Designing a minibinder against a Chlamydiota DUF721 protein

The target was a DUF721 domain-containing protein from Chlamydiota, possibly a single domain of it.

Target sequence: MLSDVLVKIRETQQDRPDLVLAAWPEVIGPQLSTMTQAVSFSEGVLLVKVKNSTLHSLLSQHDKGKIIAGLKARFPRLQIENILFRIG

Starting 91-residue minibinder: SNGNGGGISPEALAVAKGMAGYFKNKIREAAKIAISKKELEELEKEIEKQLRKVEKDPEMSEDDVVEAFVKKLKPHLDKIEKKVKAKKAAQ

Computed backbone of the complex, before any changes:
Amino acid sequence: MLSDVLVKIRETQQDRPDLVLAAWPEVIGPQLSTMTQAVSFSEGVLLVKVKNSTLHSLLSQHDKGKIIAGLKARFPRLQIENILFRIG
Amino acid sequence: SNGNGGGISPEALAVAKGMAGYFKNKIREAAKIAISKKELEELEKEIEKQLRKVEKDPEMSEDDVVEAFVKKLKPHLDKIEKKVKAKKAAQ
């Protein structure tokens, strides 16, 4: 009972989308961060704009799992369900 | 640096190095599971060859760099991921 309440009190990353978005350059790498922008994190979904349509296709097909793992490494209690990539 | 101006812009070079690192990491992870050391070495040579090719071209934009790396290397990545999937299914 008490330890469960303390865990819930310490869960914060779902209420701090700004911290998740700020971590994007570290997760994707600084060289590719100029081609991508994490725009919003809401309801377990990270929205990422990708400037280049070819990079959009590459990341969508091959990298969601790695990106989610990188975010969870930085925010161990993060509840993330998906990443949506948009061209823009 | 010399004043003859012959290479890719610093911004596009940074993207090229990022793309090279991206593909190297993917291939090295697959080598733990499904590809041989020889195939790893061949693909890393292809990545380095692509990097040298793009860095010589002063007309390449950041977008052109992404296009060049993906066009050259995505077919190899797709083949490798099929091998990884097949290897995991056989276990």

The site on the target combined a helical stretch from Thr54 to Asp63 with loop residues, among them Gln31, Leu32, Met35, Lys51 and Asn52. The binder met it with helices 1 and 3. From helix 1, Val15, Met19 and Tyr22 lay against the target's Met35, Leu32 and Leu58, respectively, while helix 3 ran from the target's Lys51 to its His62. Each trial made replacements in the best design so far, called the parent. All structures and outcomes came from computation, with nothing measured.

Trial 1 changed Ala14 to Met and Gly18 to Asn in helix 1, and the design came out far ahead in the prediction. Gly18 had only grazed the target's Gln31 and Leu32, whereas asparagine rested against Gln31. Met14 gave up alanine's faint contact with that glutamine and found no lasting partner. Better coverage of the target loop was a plausible cause, though neither replacement was tested alone. Both were carried forward.

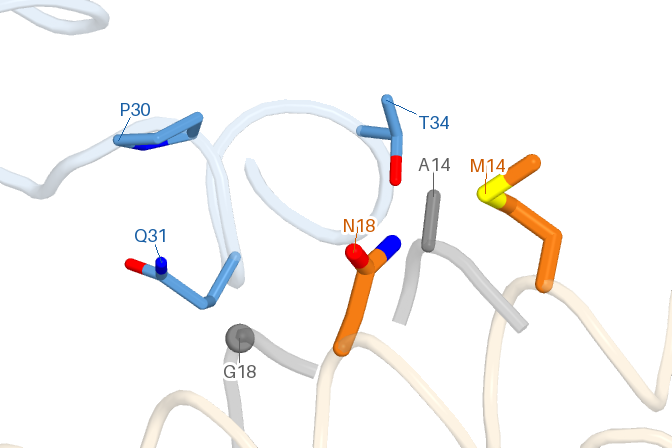
Gly18 to Asn and Ala14 to Met, with old side chains in gray, new ones in orange, and target Pro30, Gln31 and Thr34 in blue. In every panel, a dashed line is a polar contact in that particular model; a bond that most other predictions lack is treated as absent in the text.

Trial 2 combined Gly3 to Asn and Glu59 to Ser in loops with Val66 to Ile and Lys74 to Arg in helix 3, giving a better predicted binder. Neither loop position engaged the target. Isoleucine kept valine's contacts with target Asn52, Thr54 and Leu55 and, being one carbon larger, also reached Met35 and Lys51. Arg74 traded lysine's hydrogen bond to target Gln61 for a hydrogen bond and packing at Ser57. The binder's Met19 also settled against target Leu55, and its Glu62 gained packing and a salt bridge with target Lys51. This suggested a snugger fit overall, and the design became the parent with all four replacements.

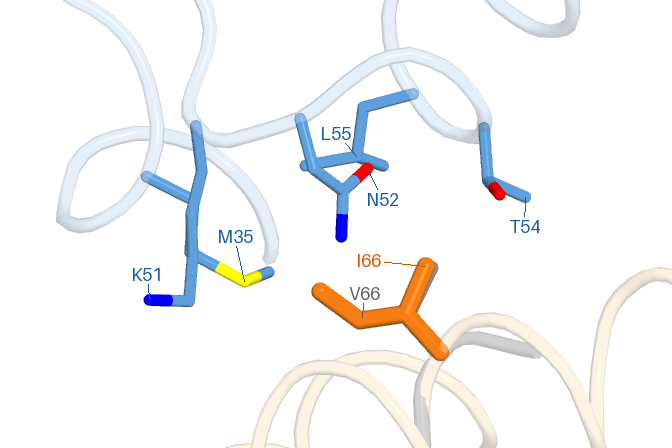
Val66 to Ile among target Met35, Lys51, Asn52, Thr54 and Leu55.

In trial 3, Asn18 to Gln, Tyr22 to Pro, Arg74 to Gln and Glu81 to Lys were predicted to destabilize the complex greatly. The variant could not be placed reliably on the target. In the parent, Tyr22 lay against target Leu32 and Leu58 and hydrogen-bonded to target Asp63. Proline lacks both the aromatic ring and the hydroxyl, and may also have distorted helix 1. The parent was kept.

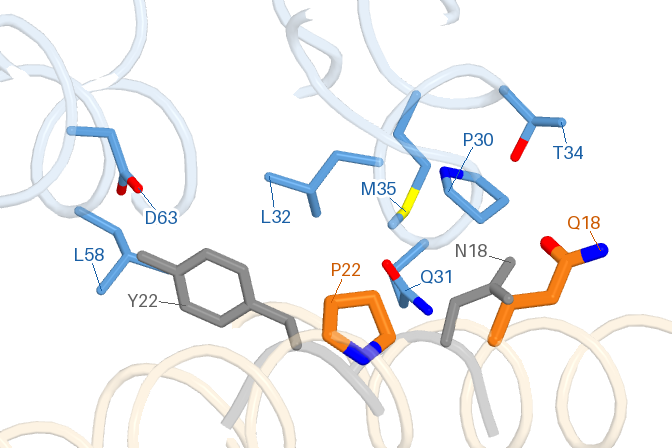
Tyr22 to Pro and Asn18 to Gln, overlaid on the parent's pose, near target Gln31, Leu32, Leu58 and Asp63.

Trial 4 made Tyr22 to Leu along with Glu67 to Val, Val70 to Phe and Asp78 to Ile in helix 3. It was a much poorer predicted binder, again with no trustworthy arrangement of the complex. Besides losing the tyrosine, it removed the group that hydrogen-bonded to target His62 from position 78, and phenylalanine may have been too bulky where valine had met target Thr54.

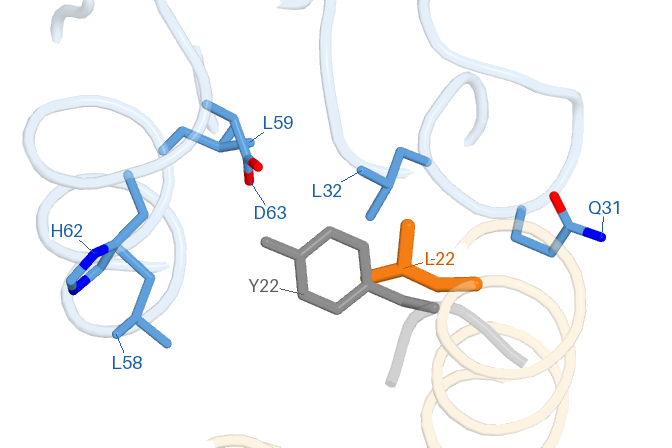
Tyr22 to Leu beside target Leu32, Leu58 and Asp63.

With Val15 to Gly, Leu77 to Phe, Asp78 to Ala and Glu81 to Gln, trial 5 fell far behind in the prediction. Late in helix 3, Phe77 and Gln81 preserved their predecessors' contacts with target His62, but Ala78 could not hydrogen-bond to it. Target Met35 lost its packing against both position 15 and the binder's Ile66. Uncovering that methionine probably cost something, as might placing a flexible glycine in a helix.

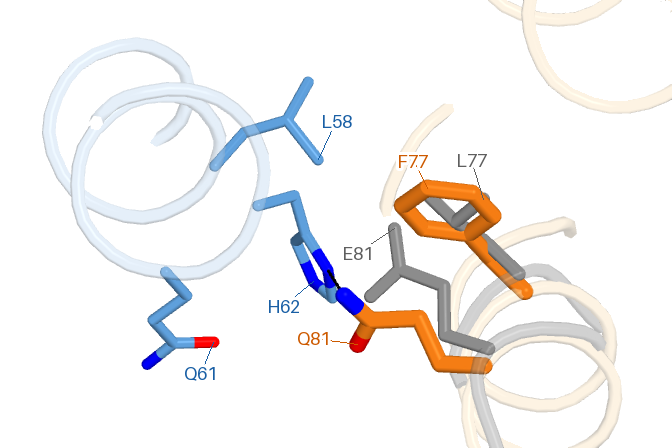
Glu81 to Gln and Leu77 to Phe with target Leu58, Gln61 and His62.

Trial 6 paired Asn18 to His with Arg74 to Lys and gave a far poorer predicted binder. His18 stayed against target Gln31 and added a hydrogen bond to its backbone, while Lys74 switched from target Ser57 back to Gln61. These local changes hardly explained so large a drop. It may have mattered more that the binder's Met19 left target Leu55 and its Glu62 left target Lys51.

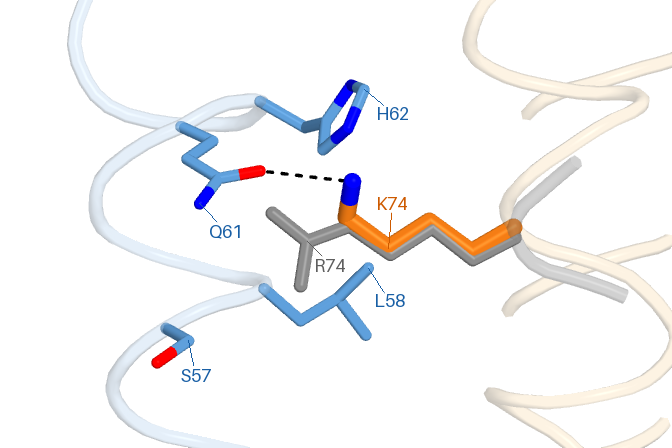
Arg74 to Lys near target Ser57, Leu58, Gln61 and His62.

Trial 7, Arg74 to Tyr and Leu77 to Lys, was predicted to destabilize the complex severely. Tyr74 abandoned target Ser57 to lie against Leu58 and hydrogen-bond to His62. Lys77 exchanged leucine's packing on that histidine for a salt bridge with target Asp63. Meanwhile the binder's Tyr22 stopped packing against this aspartate, and its Lys26 lost a hydrogen bond to the backbone of target His62. The new interactions seemed to come at the expense of existing ones.

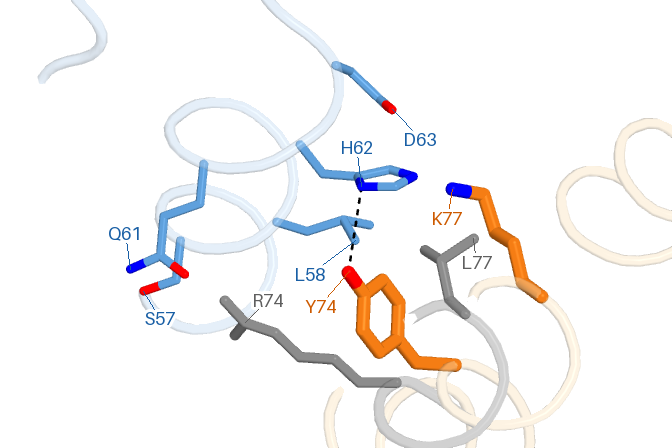
Arg74 to Tyr and Leu77 to Lys along target Ser57, Leu58, His62 and Asp63.

Trial 8 altered helix 3 with Glu62 to Trp, Ile66 to Val, Arg74 to Ser and Leu77 to Tyr, and came out far behind in the prediction. Tryptophan spread across target Met35, Lys51 and Asn52 but had no charge to pair with the lysine, which also lost its salt bridge to the binder's Asp63. Val66 retained only target Asn52, Ser74 merely brushed Leu58, and Tyr77 stayed on His62. Aromatic bulk apparently did not make up for the lost charge pairing and fit.

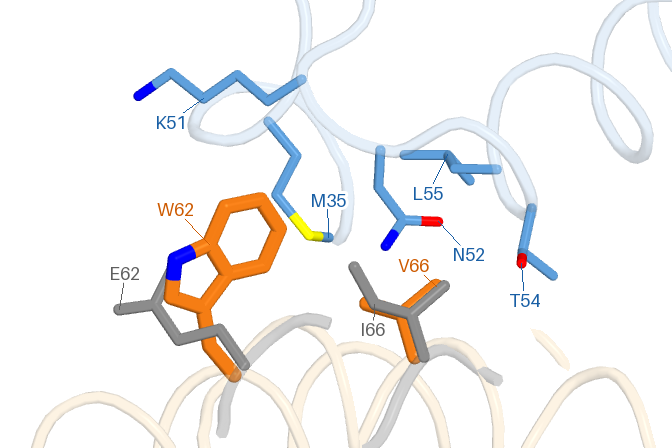
Ile66 to Val and Glu62 to Trp with target Met35, Lys51 and Asn52.

Glu67 to Asp and Leu77 to Phe made trial 9 a poorer predicted binder. Glu67 had scarcely reached target Thr54, whereas the shorter aspartate hydrogen-bonded to both Thr54 and Asn52. Phe77 sat against target His62 as leucine had. However, the binder's Met19 and Glu62 came away from target Leu55 and Lys51, which may have outweighed the new hydrogen bonds.

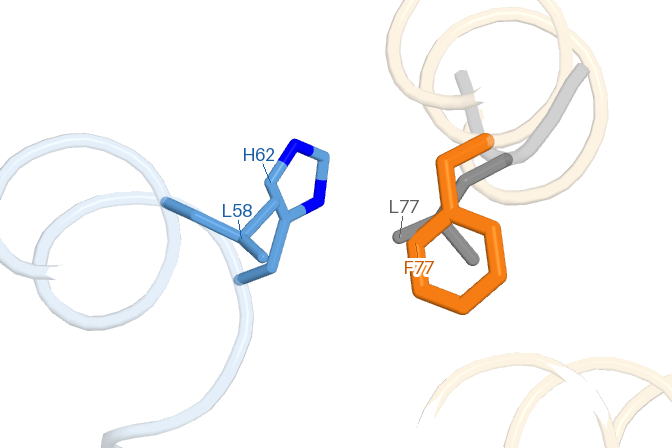
Leu77 to Phe beside target Leu58 and His62.

Trial 10 introduced Val15 to Ala in helix 1 and Asp63 to Asn in helix 3, and was predicted to destabilize the complex. Alanine only skimmed target Met35, which valine had covered. Asn63 kept the hydrogen bond to target Asn52 but, being neutral, lost the salt bridge to Lys51, and the binder's Ile66 also slipped off that lysine. Either the smaller side chain or the missing charge could have been responsible.

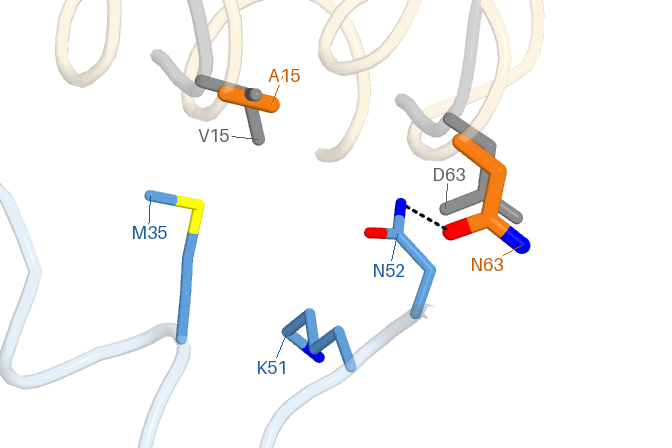
Asp63 to Asn and Val15 to Ala near target Met35, Lys51 and Asn52.

In trial 11, Asn3 to Gly, Asn18 to Ser, Ile66 to Val and Arg74 to Ser left the design behind in the prediction. Position 3 remained uninvolved, and Ser18 held on to target Gln31, adding a hydrogen bond to its backbone. Val66 no longer reached target Met35 or Lys51, and Ser74 lost target Ser57, so the shortened side chains in helix 3 seemed the likelier cause.

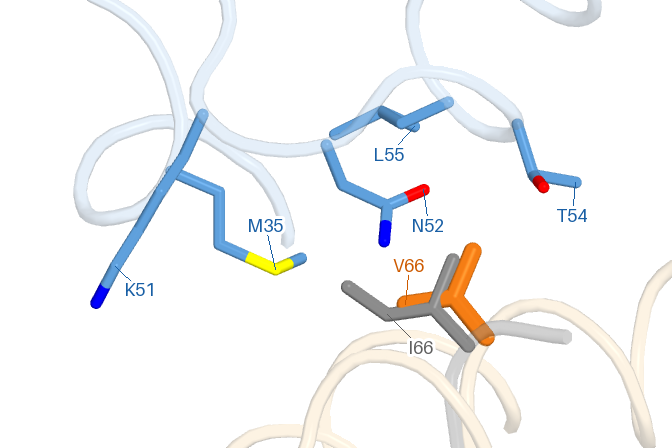
Ile66 to Val facing target Met35, Lys51, Asn52, Thr54 and Leu55.

Trial 12 carried Asn18 to Leu, Gly21 to Ala, Arg74 to Ser and Glu81 to Gln, and the result was a poorer predicted binder. In helix 1, Leu18 lay against target Gln31 and Met35, and Ala21 made firmer contact with Gln31 than glycine had. Ser74 moved from target Ser57 to a hydrogen bond with His62, where Gln81 kept glutamate's interactions. The contacts gave no clear explanation for the decline.

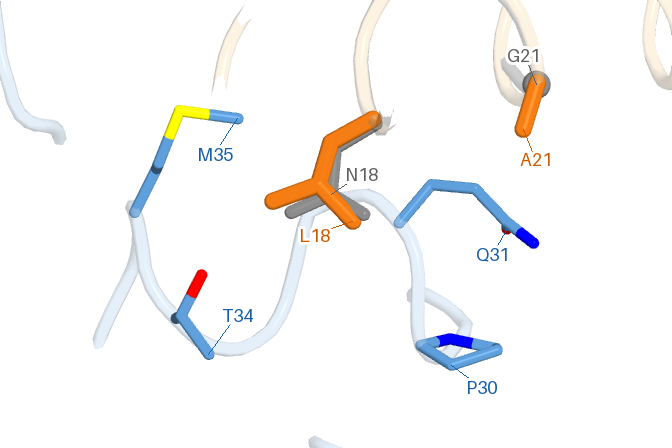
Asn18 to Leu and Gly21 to Ala by target Pro30, Gln31, Thr34 and Met35.

For trial 13, with Lys26 to Asn, Glu62 to Arg, Glu67 to Met and Glu81 to Ala, a large destabilization was predicted. From helix 1, Lys26 had bonded to the backbone of target His62 and paired with target Asp63; asparagine hydrogen-bonded to target Lys66 instead. Arg62 lost contact with target Lys51, plausibly through repulsion between like charges. Ala81 let go of target His62, and Met67 stayed marginal at Thr54. Polar anchors had thus gone from both ends of the site.

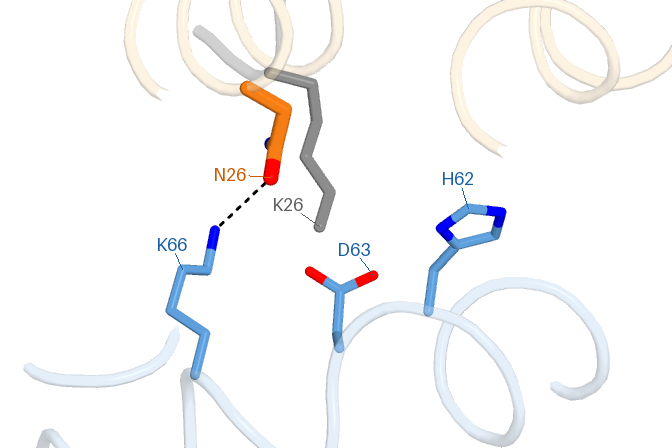
Lys26 to Asn with target His62, Asp63 and Lys66.

Trial 14 changed Tyr22 to Arg and Leu77 to Val and finished far behind in the prediction. No dependable binding position emerged, so new contacts could not be read. A charged arginine probably suited the target's Leu32 and Leu58 less well than the tyrosine ring, though shortening Leu77 beside target His62 may also have contributed.

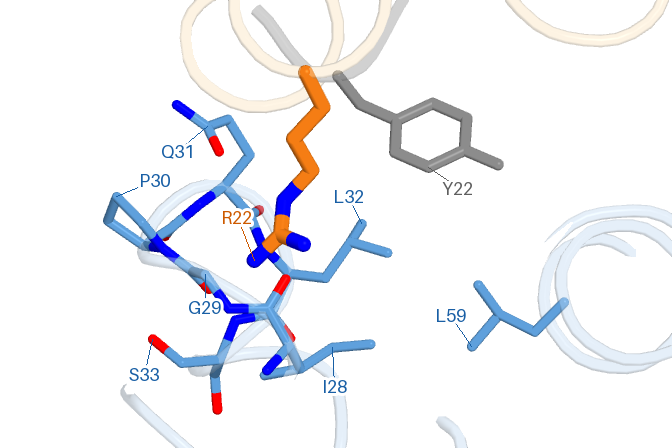
Tyr22 to Arg, superimposed on the parent's pose, near target Gln31, Leu32 and Leu59.

Trial 15, Arg74 to Glu with Glu81 to Val, yielded a poorer predicted binder. Glu74 left target Ser57 for packing against Leu58 and His62 and a hydrogen bond to the histidine, which the nonpolar Val81 now hardly met. Farther away, the binder's Met19 lost target Leu55 and its Asp63 lost the salt bridge to target Lys51. The new bond to the histidine apparently did not compensate.

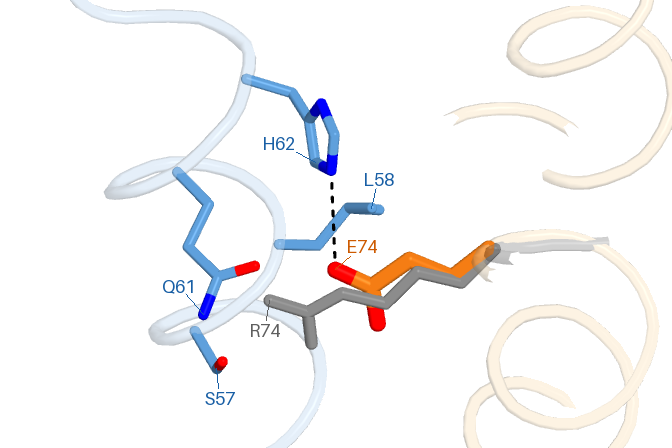
Arg74 to Glu alongside target Ser57, Leu58, Gln61 and His62.

In trial 16, Lys26 to Ala and Leu77 to Phe were predicted to destabilize the complex greatly. Ala26 made neither the salt bridge to target Asp63 nor the hydrogen bond to the His62 backbone, while Phe77 touched target Leu58 as well as His62. The loss was larger than in trial 9, which shared Phe77. That hinted at an important role for Lys26, although the Asp67 in trial 9 clouded the comparison.

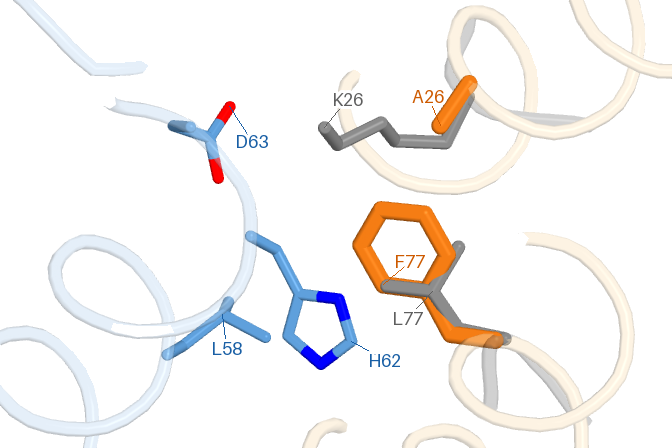
Leu77 to Phe and Lys26 to Ala around target Leu58, His62 and Asp63.

Trial 17 restored two starting residues, Asn18 to Gly and Ile66 to Val, and came out far behind in the prediction. Glycine again made only glancing contact with target Gln31 and Leu32. Val66 kept most of isoleucine's partners but lost target Lys51, as did the salt bridge from the binder's Asp63. New contacts from the binder's Met14 and Arg74 did not offset this. The result supported Asn18 and Ile66 as a pair without separating them.

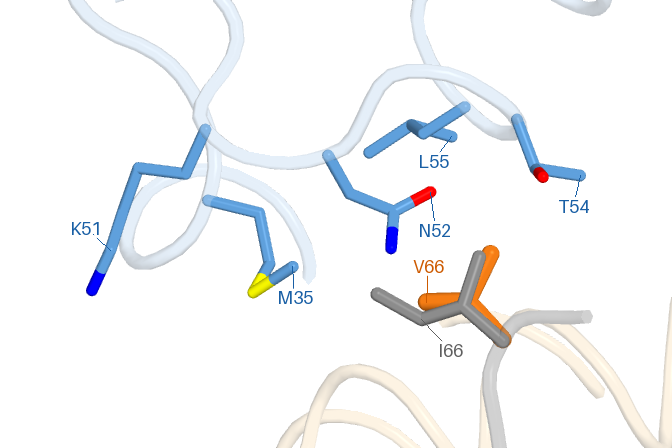
Ile66 to Val next to target Met35, Lys51, Asn52, Thr54 and Leu55.

Lys26 to Tyr and Glu62 to Ser, in trial 18, produced a much poorer predicted binder. Tyr26 only brushed target His62 and had no charge to offer target Asp63. Ser62 made no lasting contact, and target Lys51 also lost its salt bridge with the binder's Asp63 and its packing with Ile66. As in trial 13, removing complementary charges at both ends was the likely reason.

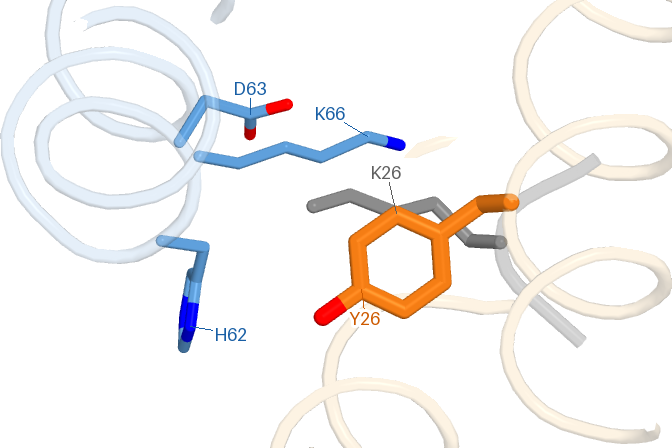
Lys26 to Tyr near target His62, Asp63 and Lys66.

Trial 19 brought together Gly21 to Glu, Tyr22 to Arg, Asp63 to Ala and Leu77 to Lys, and was predicted to destabilize the complex severely. Its placement on the target was too uncertain to interpret. It had put charges where Tyr22 and Leu77 supplied packing, and removed the carboxylate that held target Lys51 and Asn52, any of which might have hurt.

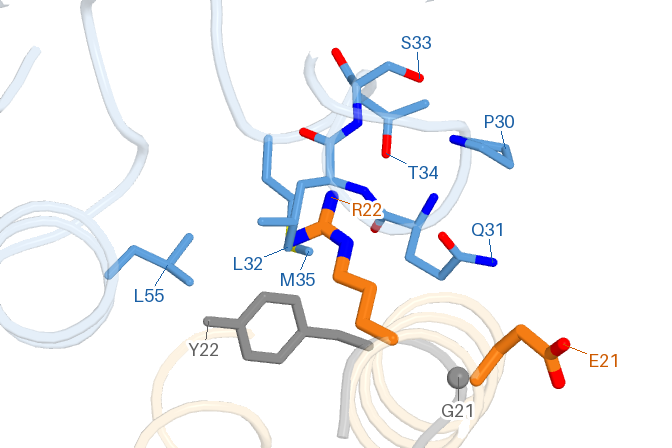
Tyr22 to Arg and Gly21 to Glu, overlaid on the parent's pose, with target Gln31, Leu32, Met35 and Leu55.

The best design overall came from trial 2. It carried Gly3 to Asn, Ala14 to Met, Gly18 to Asn, Glu59 to Ser, Val66 to Ile and Lys74 to Arg, and was a far better predicted binder than the start, with a confidently modelled interface.

Final sequence: SNNNGGGISPEALMVAKNMAGYFKNKIREAAKIAISKKELEELEKEIEKQLRKVEKDPSMSEDDVIEAFVKKLRPHLDKIEKKVKAKKAAQ

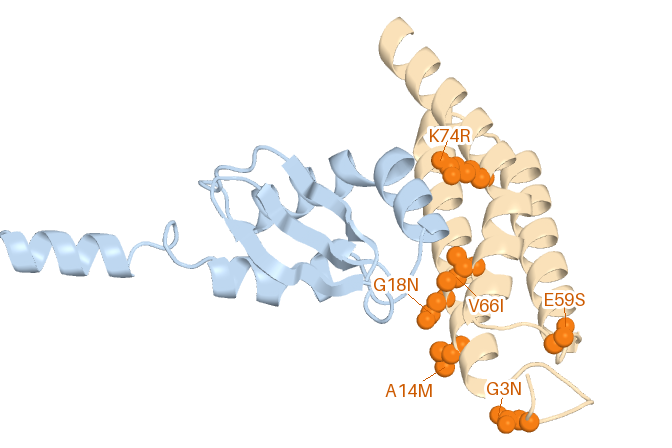
The final complex, with the target in pale blue, the binder in pale orange and side chains that differ from the start as orange spheres.

Because replacements always came in groups, the preferences at single positions remained inferences. In the middle of the interface, the predictions favored nonpolar side chains on the binder: Val15 against target Met35, Met19 against Leu55, Phe23 against Leu58, Val70 against Thr54, and Ile66 spanning Met35, Lys51 and the start of the target helix. They also favored tyrosine at binder position 22, able to cover the target's leucines while hydrogen-bonding to its Asp63, and asparagine at 18 against target Gln31.

Around that core, the predictions favored complementary polar groups. At one end, the binder's acidic Glu62 and Asp63 faced target Lys51. At the other, its basic Lys26 paired with target Asp63, and its Leu77, Asp78 and Glu81 surrounded target His62, with Arg74 reaching target Ser57 along the way. They disfavored designs that replaced Tyr22, shrank positions 15 or 66, removed the paired charges, or put an aromatic or charged residue at 77. New hydrogen bonds or extra bulk brought no predicted gain in designs that also loosened the binder's hold on target Lys51 and Leu55.